# Antibody Fv substitutions against *Rozella allomycis* glycine cleavage system H protein

The target is glycine cleavage system H protein from *Rozella allomycis*: MWMNRFYQLNDIRNMRTIGRYLSTMLYTREHEWLQMLENNEAKIGITSYAQKALGDVVYVEIYSGKTVKQKESIGAVESVKAASDIYSPADGTIIEVNEKVVESPKLINDSPENEGWLCKLKVDPNFDSKMLMNEADYAKYCKGAKE

The starting Fv, numbered sequentially along each chain, is: VH: EVQLQQSGPELVQPGASVKISCKTSGYSLTDDVIHWVKQSHGKSLEWIGGIDTKDDETSYKQSFKDKATLTVDKSSSTAYMELNSLTSEDSAVYYCATEKPEYWGQGTLVTVSA VL: DILLTQSPAILSVSPGERVSFSCRASQSVLDYLHWFQQRINGSPRLLIEYASRSASGIPSRFSGSGSGTDFTLTINSVESEDIADYYCQQIFVLPLTFGSGTKLEIK

Backbone model:
């Protein structure tokens, strides 16, 4: 049975574990998400909105070990119909790549905001968080883009 | 009006277990997170863990993973926390609370006799 | 775990005075910090959410400010009913943590 991908705030909650749901989630206007963890670490991925727009993902490349500033490229995702650069939500260094996604890129489509995380970043805690949206603001942003 | 009503005080011996109930009313306990919090006498509040009532998934502070078990009975709108292998260090008031947390139960005093 | 340090442990003020409570985090929590009041024998009561937003039904004399690591709760004119313990909580990352608390006494 194929599961629908969600496009609404309630659907986002339904696709997460409690640990991820309770963690702080921040979003870019380019549809990346940042999940904050202890020790100034964070996970990065793309939203359900982004994976729907891309379609079936077939290839992922993440620049392991790269130090980035906010909005710098951390890698790319390719679908059957498009390729898109993925930009860092924050300043930091890529310390881990999700090997499950590299081995099975479809995980990004099936679980974009949970199992389909792309990489971990060691975050510079002084990055400018004002450019990022909380979950409520991101939902409004996506709703406004459709209207 | 949202209310969380906890079970009454417990006086127990070391090594026993206790199960605290938290009955909710004034909203549906089908799409929420219930937090549990410990407050030892004269001390600050300590987060124990939470349970997502939608899928019964739990998250625990590491020090409580082998101490506490969180469950939910949606049919009775009641969340539960069981504490096992009680010692005097477990004597405290225990609270349940909603997701933010904006609504709190009245607290349940657990006293483990010396 | 993110340590929240509240100071001082005890504040003693006269009715009508302005009082400020300090909470300092061991790392940035952005504005993901709540303030609670706990009266004797009572449950915690949410006062301020997300550093500066007043919770529903909270008197306007309570306000919050700060971001990152340094946060302040202010009562601009203390009333006798404000005798309580005050706690900050970070909701930025798991495990959720609370500050050590500040006791407010009214003389």
């Amino acid at each position: 049975m194929w599961m629908n991908r969600f496009y609404q705030l309630n659907d986002i909650r339904n696709m997460r574990t409690i640990g991820r749901y309770l963690s702080t989630m921040l979003y870019t206007r380019e549809h990346e998400w940042l999940q904050m963890l202890e020790n100034n670490e964070a996970k990065i991925g793309i939203t359900s909105y982004a994976q729907k727009a891309l379609g079936d993902v077939v290839y992922v490349e993440i620049y392991s070990g790269k130090t980035v500033k906010q909005k710098e490229s951390i890698g790319a995702v390719e679908s059957v119909k498009a390729a898109s650069d993925i930009y860092s939500p924050a300043d930091g260094t890529i310390i881990e790549v999700n090997e499950k996604v590299v081995e099975s890129p479809k995980l990004i489509n099936d679980s974009p905001e949970n199992e389909g995380w792309l990489c971990k970043l060691k975050v510079d805690p002084n990055f400018d968080s004002k450019m990022l949206m909380n979950e409520a603001d991101y939902a409004k942003y996506c709703k406004g883009a459709k209207e | 009006e949202v209310q969380l009503q906890q079970s009454g005080p417990e006086l127990v011996q070391p090594g026993a277990s206790v199960k605290i109930s938290c009955k909710t009313s004034g909203y549906s306990l089908t799409d929420d997170v219930i937090h549990w919090v410990k407050q030892s006498h004269g001390k600050s509040l300590e987060w124990i863990g939470g349970i997502d009532t939608k899928d019964d998934e739990t998250s625990y502070k590491q020090s409580f993973k082998d101490k506490a078990t969180l469950t939910v009975d949606k049919s009775s709108s009641t969340a539960y926390m069981e504490l096992n292998s009680l010692t005097s260090e477990d004597s405290a008031v225990y609270y349940c609370a909603t997701e933010k947390p904006e609504y709190w139960g009245q607290g349940t005093l657990v006293t483990v006799s010396a | 775990d993110i340590l929240l340090t509240q100071s001082p442990a005890i504040l003693s003020v006269s009715p009508g005075e302005r009082v400020s409570f300090s909470c300092r985090a061991s790392q940035s929590v952005l504005d993901y910090l709540h303030w609670f009041q706990q009266r004797i024998n009572g449950s915690p009561r949410l006062l301020i959410e997300y550093a500066s937003r007043s919770a529903s039904g909270i008197p306007s004399r309570f306000s919050g400010s700060g971001s990152g690591t340094d946060f302040t709760l202010t009562i601009n004119s203390v009333e006798s009913e404000d005798i309580a313990d005050y706690y900050c909580q970070q909701i930025f990352v798991l495990p959720l943590t609370f500050g050590s608390g500040t006791k407010l006494e009214i003389k």

All structures and binding changes described here are computational predictions rather than experimental observations.

## Heavy G50N/light F92Y

Heavy G50, in CDR-H2, grazes target I18, while light F92, in CDR-L3, rests against target T24 and M36 and hydrogen-bonds to T24 through its backbone. With both substitutions, the complex is predicted to form far less readily, so the starting design remains the parent sequence, the best so far. The mutant has no reliable placement on the target. Either added side-chain bulk could be responsible.

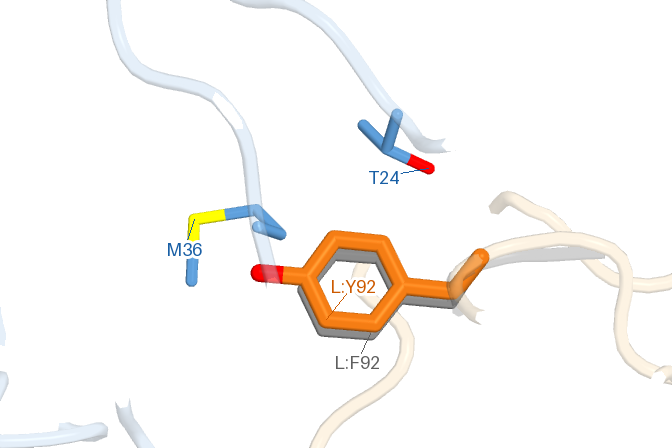
Light F92Y, overlaid on the parent pose near target T24 and M36, with the old side chain gray, the new one orange and target residues blue. Throughout, dashed lines are the polar contacts of just the one model drawn; the text counts only contacts that most of the models share.

## Light F92L

This mutant changes only light F92, the ring against target T24 and M36. Predicted binding improves, and it becomes the parent sequence.

Leucine keeps both nonpolar contacts but gives up the hydrogen bonds, and the pose shifts. Light Q27 gains a hydrogen bond to the target L37 backbone and contact with E38, and heavy S59 meets target L22. Heavy H35, D52 and E99 lose interactions with target L22, I18 and Y21, respectively. The smaller hydrophobic side chain may let the light chain settle more favorably.

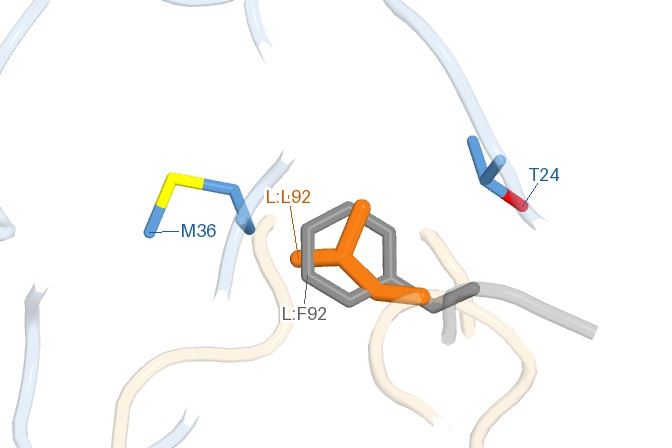
Light F92L beside target T24 and M36.

## Heavy E57D

Heavy E57, in CDR-H2, only brushes target L22. With aspartate in place, the binder is predicted to roughly match the parent sequence, which is retained. The contact stays marginal, so shortening this acid probably matters little. Elsewhere, light S28 loses contact with target P125.

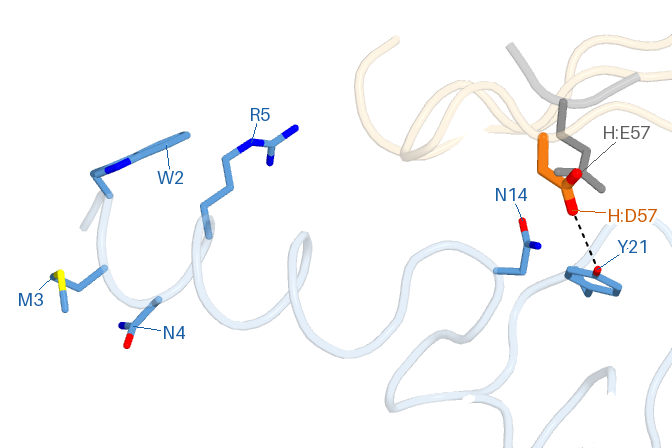
Heavy E57D with target residues including R5, N14 and Y21.

## Light L30P

Light L30, in CDR-L1, lies against target F127 and S129. In silico, the proline mutant's affinity declines sharply relative to the parent sequence, and it is discarded. No dependable pose emerges. Proline has less reach than leucine and restricts the backbone, so it may both remove contact and distort the loop.

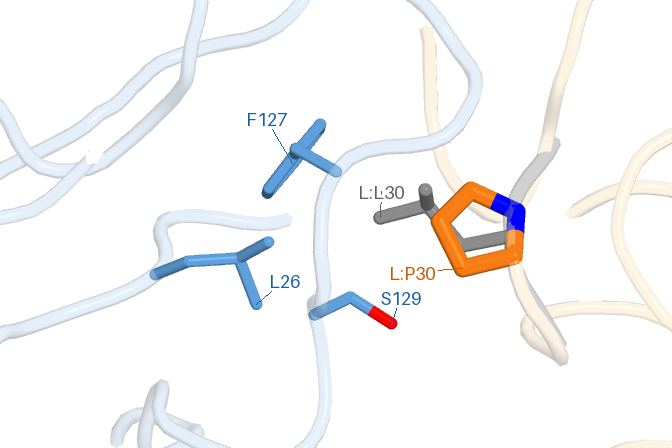
Light L30P, overlaid on the parent pose near target L26, F127 and S129.

## Heavy K54R/light L94I

Heavy K54, in CDR-H2, has no persistent partner, whereas light L94, in CDR-L3, touches target L22 and S23. After these substitutions, the complex is expected to form about as readily, and the parent sequence stands. Isoleucine preserves both contacts, while the arginine sits near the like charge of target R16. Neither appears to add a useful interaction.

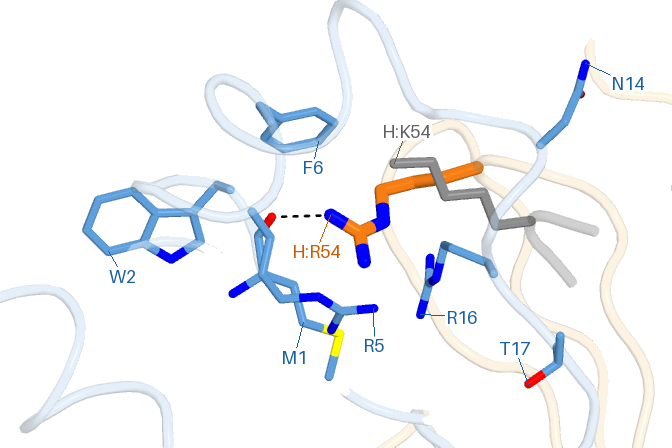
Heavy K54R with target residues including N14, R16 and T17.

## Heavy D31P/E99Y

Heavy D31, in CDR-H1, and heavy E99, in CDR-H3, each skim target Y21. Modelled binding improves, and both substitutions enter the parent sequence.

The pose shifts, heavy Y99 lies against target R20, and heavy S59 leaves target L22. The proline makes no lasting contact. An aromatic ring offers a broad surface for arginine, which makes tyrosine a plausible contributor, although neither substitution is tested alone.

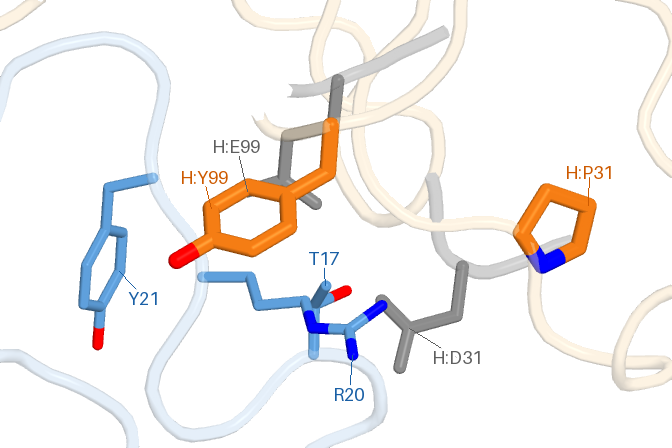
Heavy E99Y and D31P near target T17, R20 and Y21.

## Heavy D52E/K54N

In CDR-H2, heavy D52 lightly contacts target R20, Y21 and L22, and heavy K54 now rests on target T17. With both replaced, the binder is predicted to underperform the parent sequence by a wide margin and is set aside. Its position on the target is uncertain. Lengthening the acid while shortening and neutralizing the lysine may upset the loop's fit, but their effects cannot be separated.

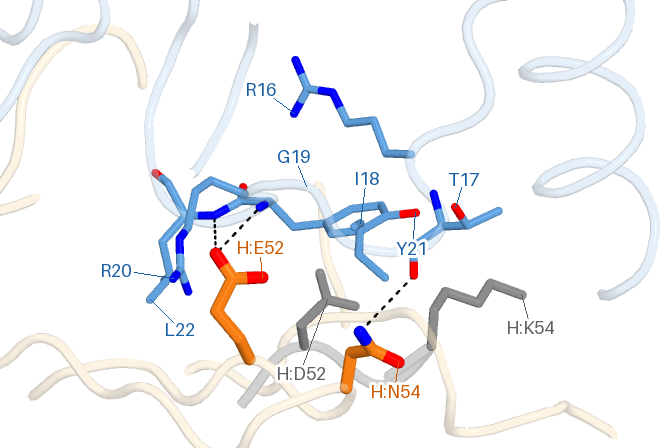
Heavy D52E and K54N beside target R16 through L22.

## Light L92W

Light L92 sits against target T24 and M36. The tryptophan mutant's computed affinity falls far below that of the parent sequence, so leucine stays.

Tryptophan keeps those contacts, reaches target L26 and forms a backbone hydrogen bond to T24. However, the pose shifts, light D1 loses its backbone hydrogen bond to target E38, and light Q27 disengages from target L37 and E38. The large ring seems to gain local contact at its neighbors' expense, consistent with leucine also being preferred to phenylalanine.

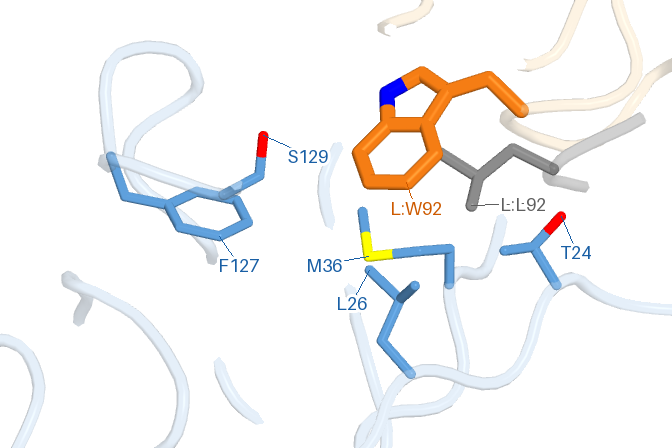
Light L92W with target T24, L26, M36, F127 and S129.

## Light S28G/L94I

Light S28, in CDR-L1, touches target P125, and light L94 touches target S23. If the binder undergoes both substitutions, its complex is predicted to form less readily, and neither is kept.

Isoleucine still meets target S23, but glycine has no stable contact, and light L30 leaves target F127 as the pose shifts. Since L94I appeared in a neutral pair earlier, a loosened CDR-L1 is the likelier cause, though the parent sequence has since changed.

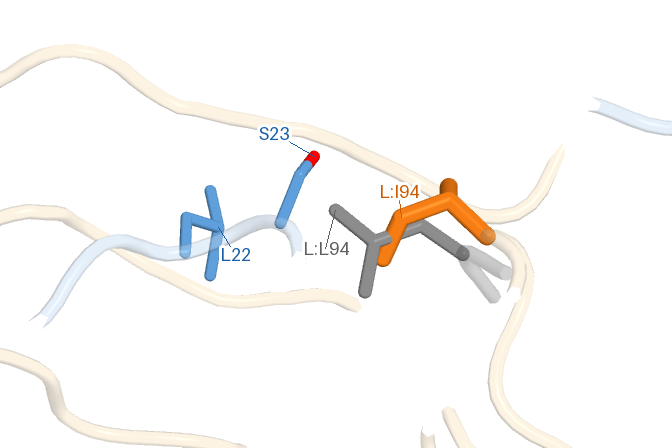
Light L94I beside target L22 and S23.

## Heavy G50D/light Y50R

Heavy G50 grazes target L22, while light Y50, in CDR-L2, has no regular partner. Predicted binding suffers severely, leaving the parent sequence unchanged. The mutant adopts no well-defined pose. Both mutants replacing heavy G50 fare poorly, suggesting little room for a side chain there, but each carries a second substitution.

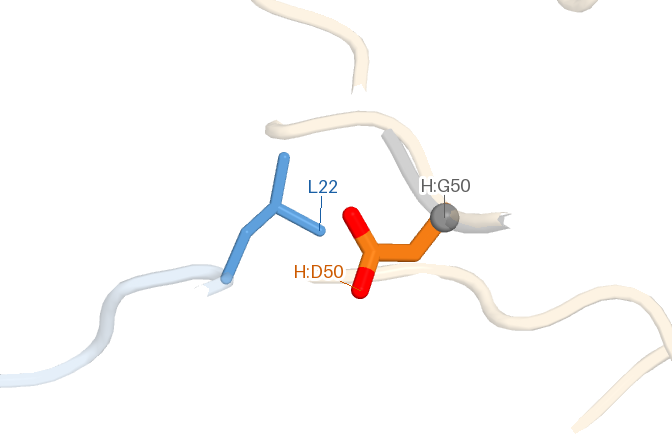
Heavy G50D, overlaid on the parent pose near target L22.

## Heavy T58V

Heavy T58, in CDR-H2, makes only glancing contact with target L22. With valine in place, the binder is expected to match the parent sequence, and threonine is retained. The similarly shaped valine remains peripheral, suggesting that the hydroxyl contributes little. Light Q27 loses a hydrogen bond to the target N40 backbone without evident cost.

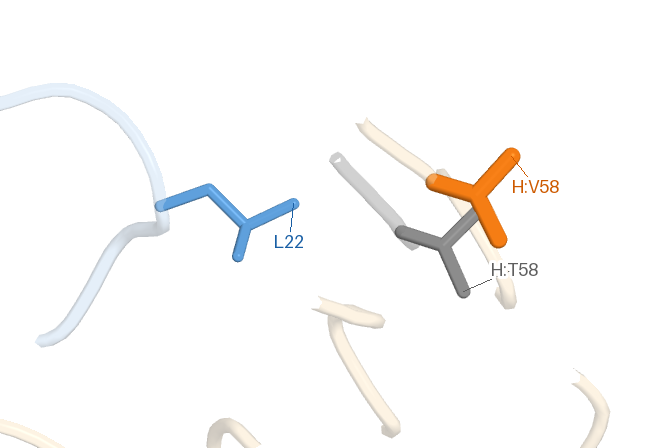
Heavy T58V beside target L22.

## Heavy P31D/light L94M

Heavy P31 has no lasting target contact, and light L94 touches target S23. In silico, this mutant's affinity improves over the parent sequence, which it replaces.

Methionine reaches both target L22 and S23, perhaps because its unbranched, flexible side chain adapts to the surface. The restored aspartate only brushes target R16 and I18, though its charge may suit this arginine-bearing loop. Either or both could explain the gain.

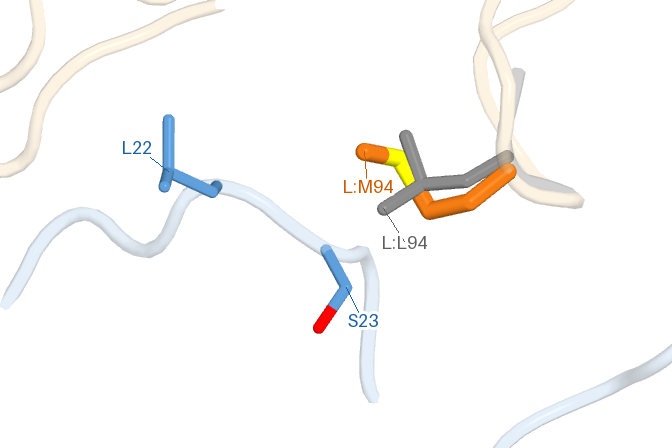
Light L94M beside target L22 and S23.

## Heavy Y99E/light Q27W

Heavy Y99 rests on target R20. Light Q27, in CDR-L1, hydrogen-bonds to the backbone of target L37 and N39 and touches E38 and N40. With both substituted, the complex is predicted to form much less readily, and the mutant is dropped. No reliable pose is found. Tryptophan is unlikely to reproduce the glutamine amide's bonding, and glutamate removes the ring facing the arginine, so both chains may lose support.

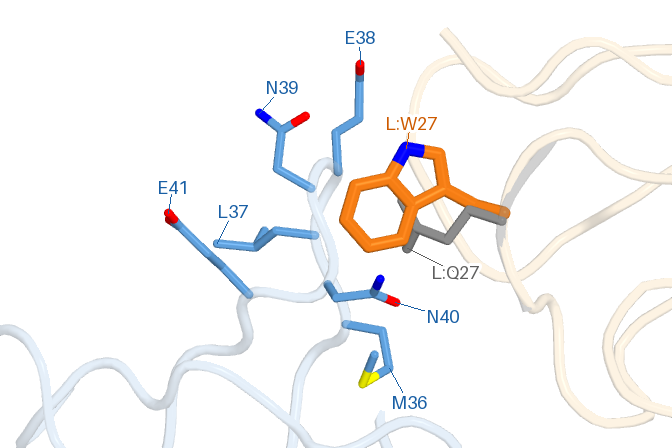
Light Q27W, overlaid on the parent pose near target M36 through E41.

## Light S28A/L30E

Light S28 now lacks a steady partner, and light L30 touches target S129. Modelled binding suffers greatly, and the parent sequence stands. The mutant's placement is unresolved. Together with L30P, this suggests a preference for leucine's nonpolar reach at light position 30, although the alanine may contribute.

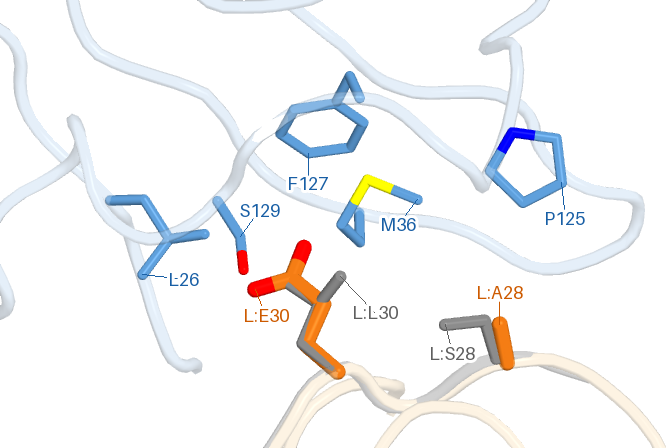
Light L30E and S28A, overlaid on the parent pose near target P125, F127 and S129.

## Heavy D52G/D55S

Heavy D52 and D55, both in CDR-H2, now form salt bridges with target R16, and heavy D52 also touches target L22. With glycine and serine in place, the binder is predicted to underperform the parent sequence, so the aspartates stay.

The glycine merely grazes target L22, and the serine target G19. Heavy D32 also loses its salt bridge with target R20, and heavy Y99 moves from R20 to target Y21. Removing the acids probably loosens the hold on both arginines.

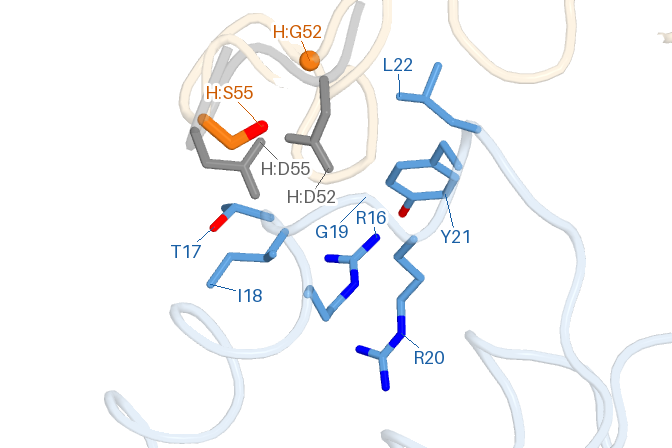
Heavy D52G and D55S beside target R16 through L22.

## Heavy I51K/D52E

Heavy I51, in CDR-H2, skims target L22, while heavy D52 touches that leucine and pairs with target R16. The mutant's computed affinity is on par with the parent sequence, which is kept.

The lysine remains marginal. Glutamate contacts target Y21 and L22 and hydrogen-bonds to the L22 backbone, perhaps offsetting the loss of the salt bridges from heavy positions 52 and 55 to target R16. D52E is thus tolerable here, so its earlier result may reflect K54N or the different parent sequence.

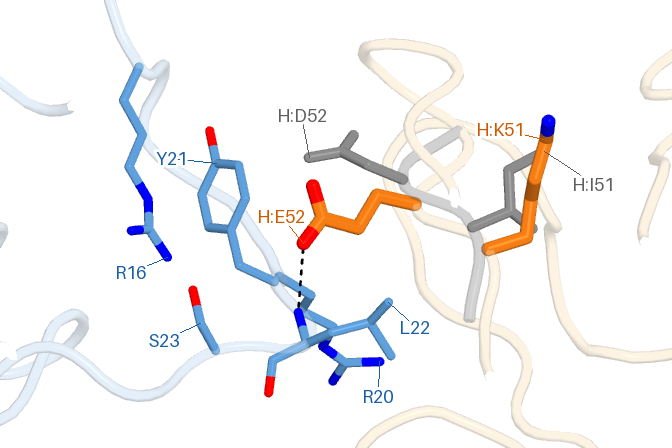
Heavy D52E and I51K with target R16, R20, Y21, L22 and S23.

## Light Y32A/L92F

Light Y32, in CDR-L1, lies against target T24 and L26, and light L92 against target T24 and M36. After both substitutions, the complex is expected to form far less readily, and neither is adopted. No credible pose remains. Alanine removes a broad contact surface while phenylalanine restores a less favored ring, probably disturbing the fit around target T24 from both sides.

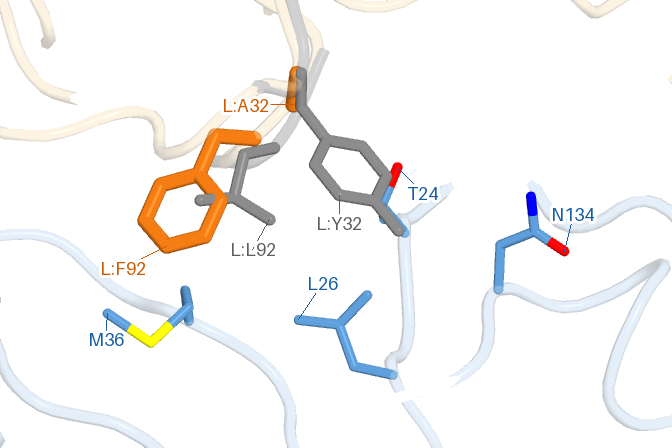
Light L92F and Y32A, overlaid on the parent pose near target T24, L26 and M36.

## The resulting design

The best design overall is the heavy P31D/light L94M mutant: VH: EVQLQQSGPELVQPGASVKISCKTSGYSLTDDVIHWVKQSHGKSLEWIGGIDTKDDETSYKQSFKDKATLTVDKSSSTAYMELNSLTSEDSAVYYCATYKPEYWGQGTLVTVSA VL: DILLTQSPAILSVSPGERVSFSCRASQSVLDYLHWFQQRINGSPRLLIEYASRSASGIPSRFSGSGSGTDFTLTINSVESEDIADYYCQQILVMPLTFGSGTKLEIK

It differs from the start by heavy E99Y and light F92L/L94M. Its interface is confidently modelled, and its predicted binding is far better than that of the starting Fv.

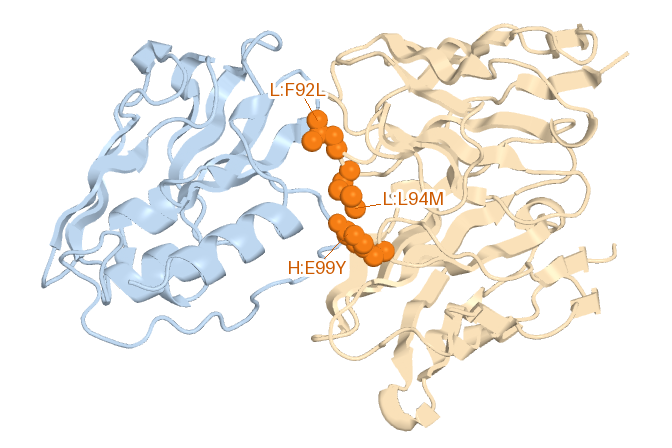
The whole final complex, with the target pale blue, the binder pale orange and side chains that differ from the start as orange spheres.

## What the target asks of a binder

On the heavy chain, the predictions favor acids facing the target's arginines: heavy D52 and D55 at target R16, and heavy D32 at target R20. They also favor a design with aromatic heavy Y99 against that second arginine. Heavy V33 supplies nonpolar contact with target Y21 and L22, although it is never varied.

On the light chain, the clearest preference is for leucine over larger rings at position 92, against target T24 and M36. The favored design surrounds it with aromatic light Y32 at target T24 and L26, nonpolar light L30 at target S129, and flexible light M94 at target L22 and S23. Light Q27 provides an amide for the backbone of target L37 and N39, with light V93 adding contact at target M36 through E38.

Conservative substitutions at heavy 57 and 58 make little predicted difference. The predictions disfavor tryptophan at light 92, proline at light 30 and removal of the paired CDR-H2 acids. Less certainly, because the evidence comes from double mutants, they argue against a side chain at heavy 50, tryptophan at light 27, glycine at light 28, an acid at light 30 and loss of the light Y32 ring.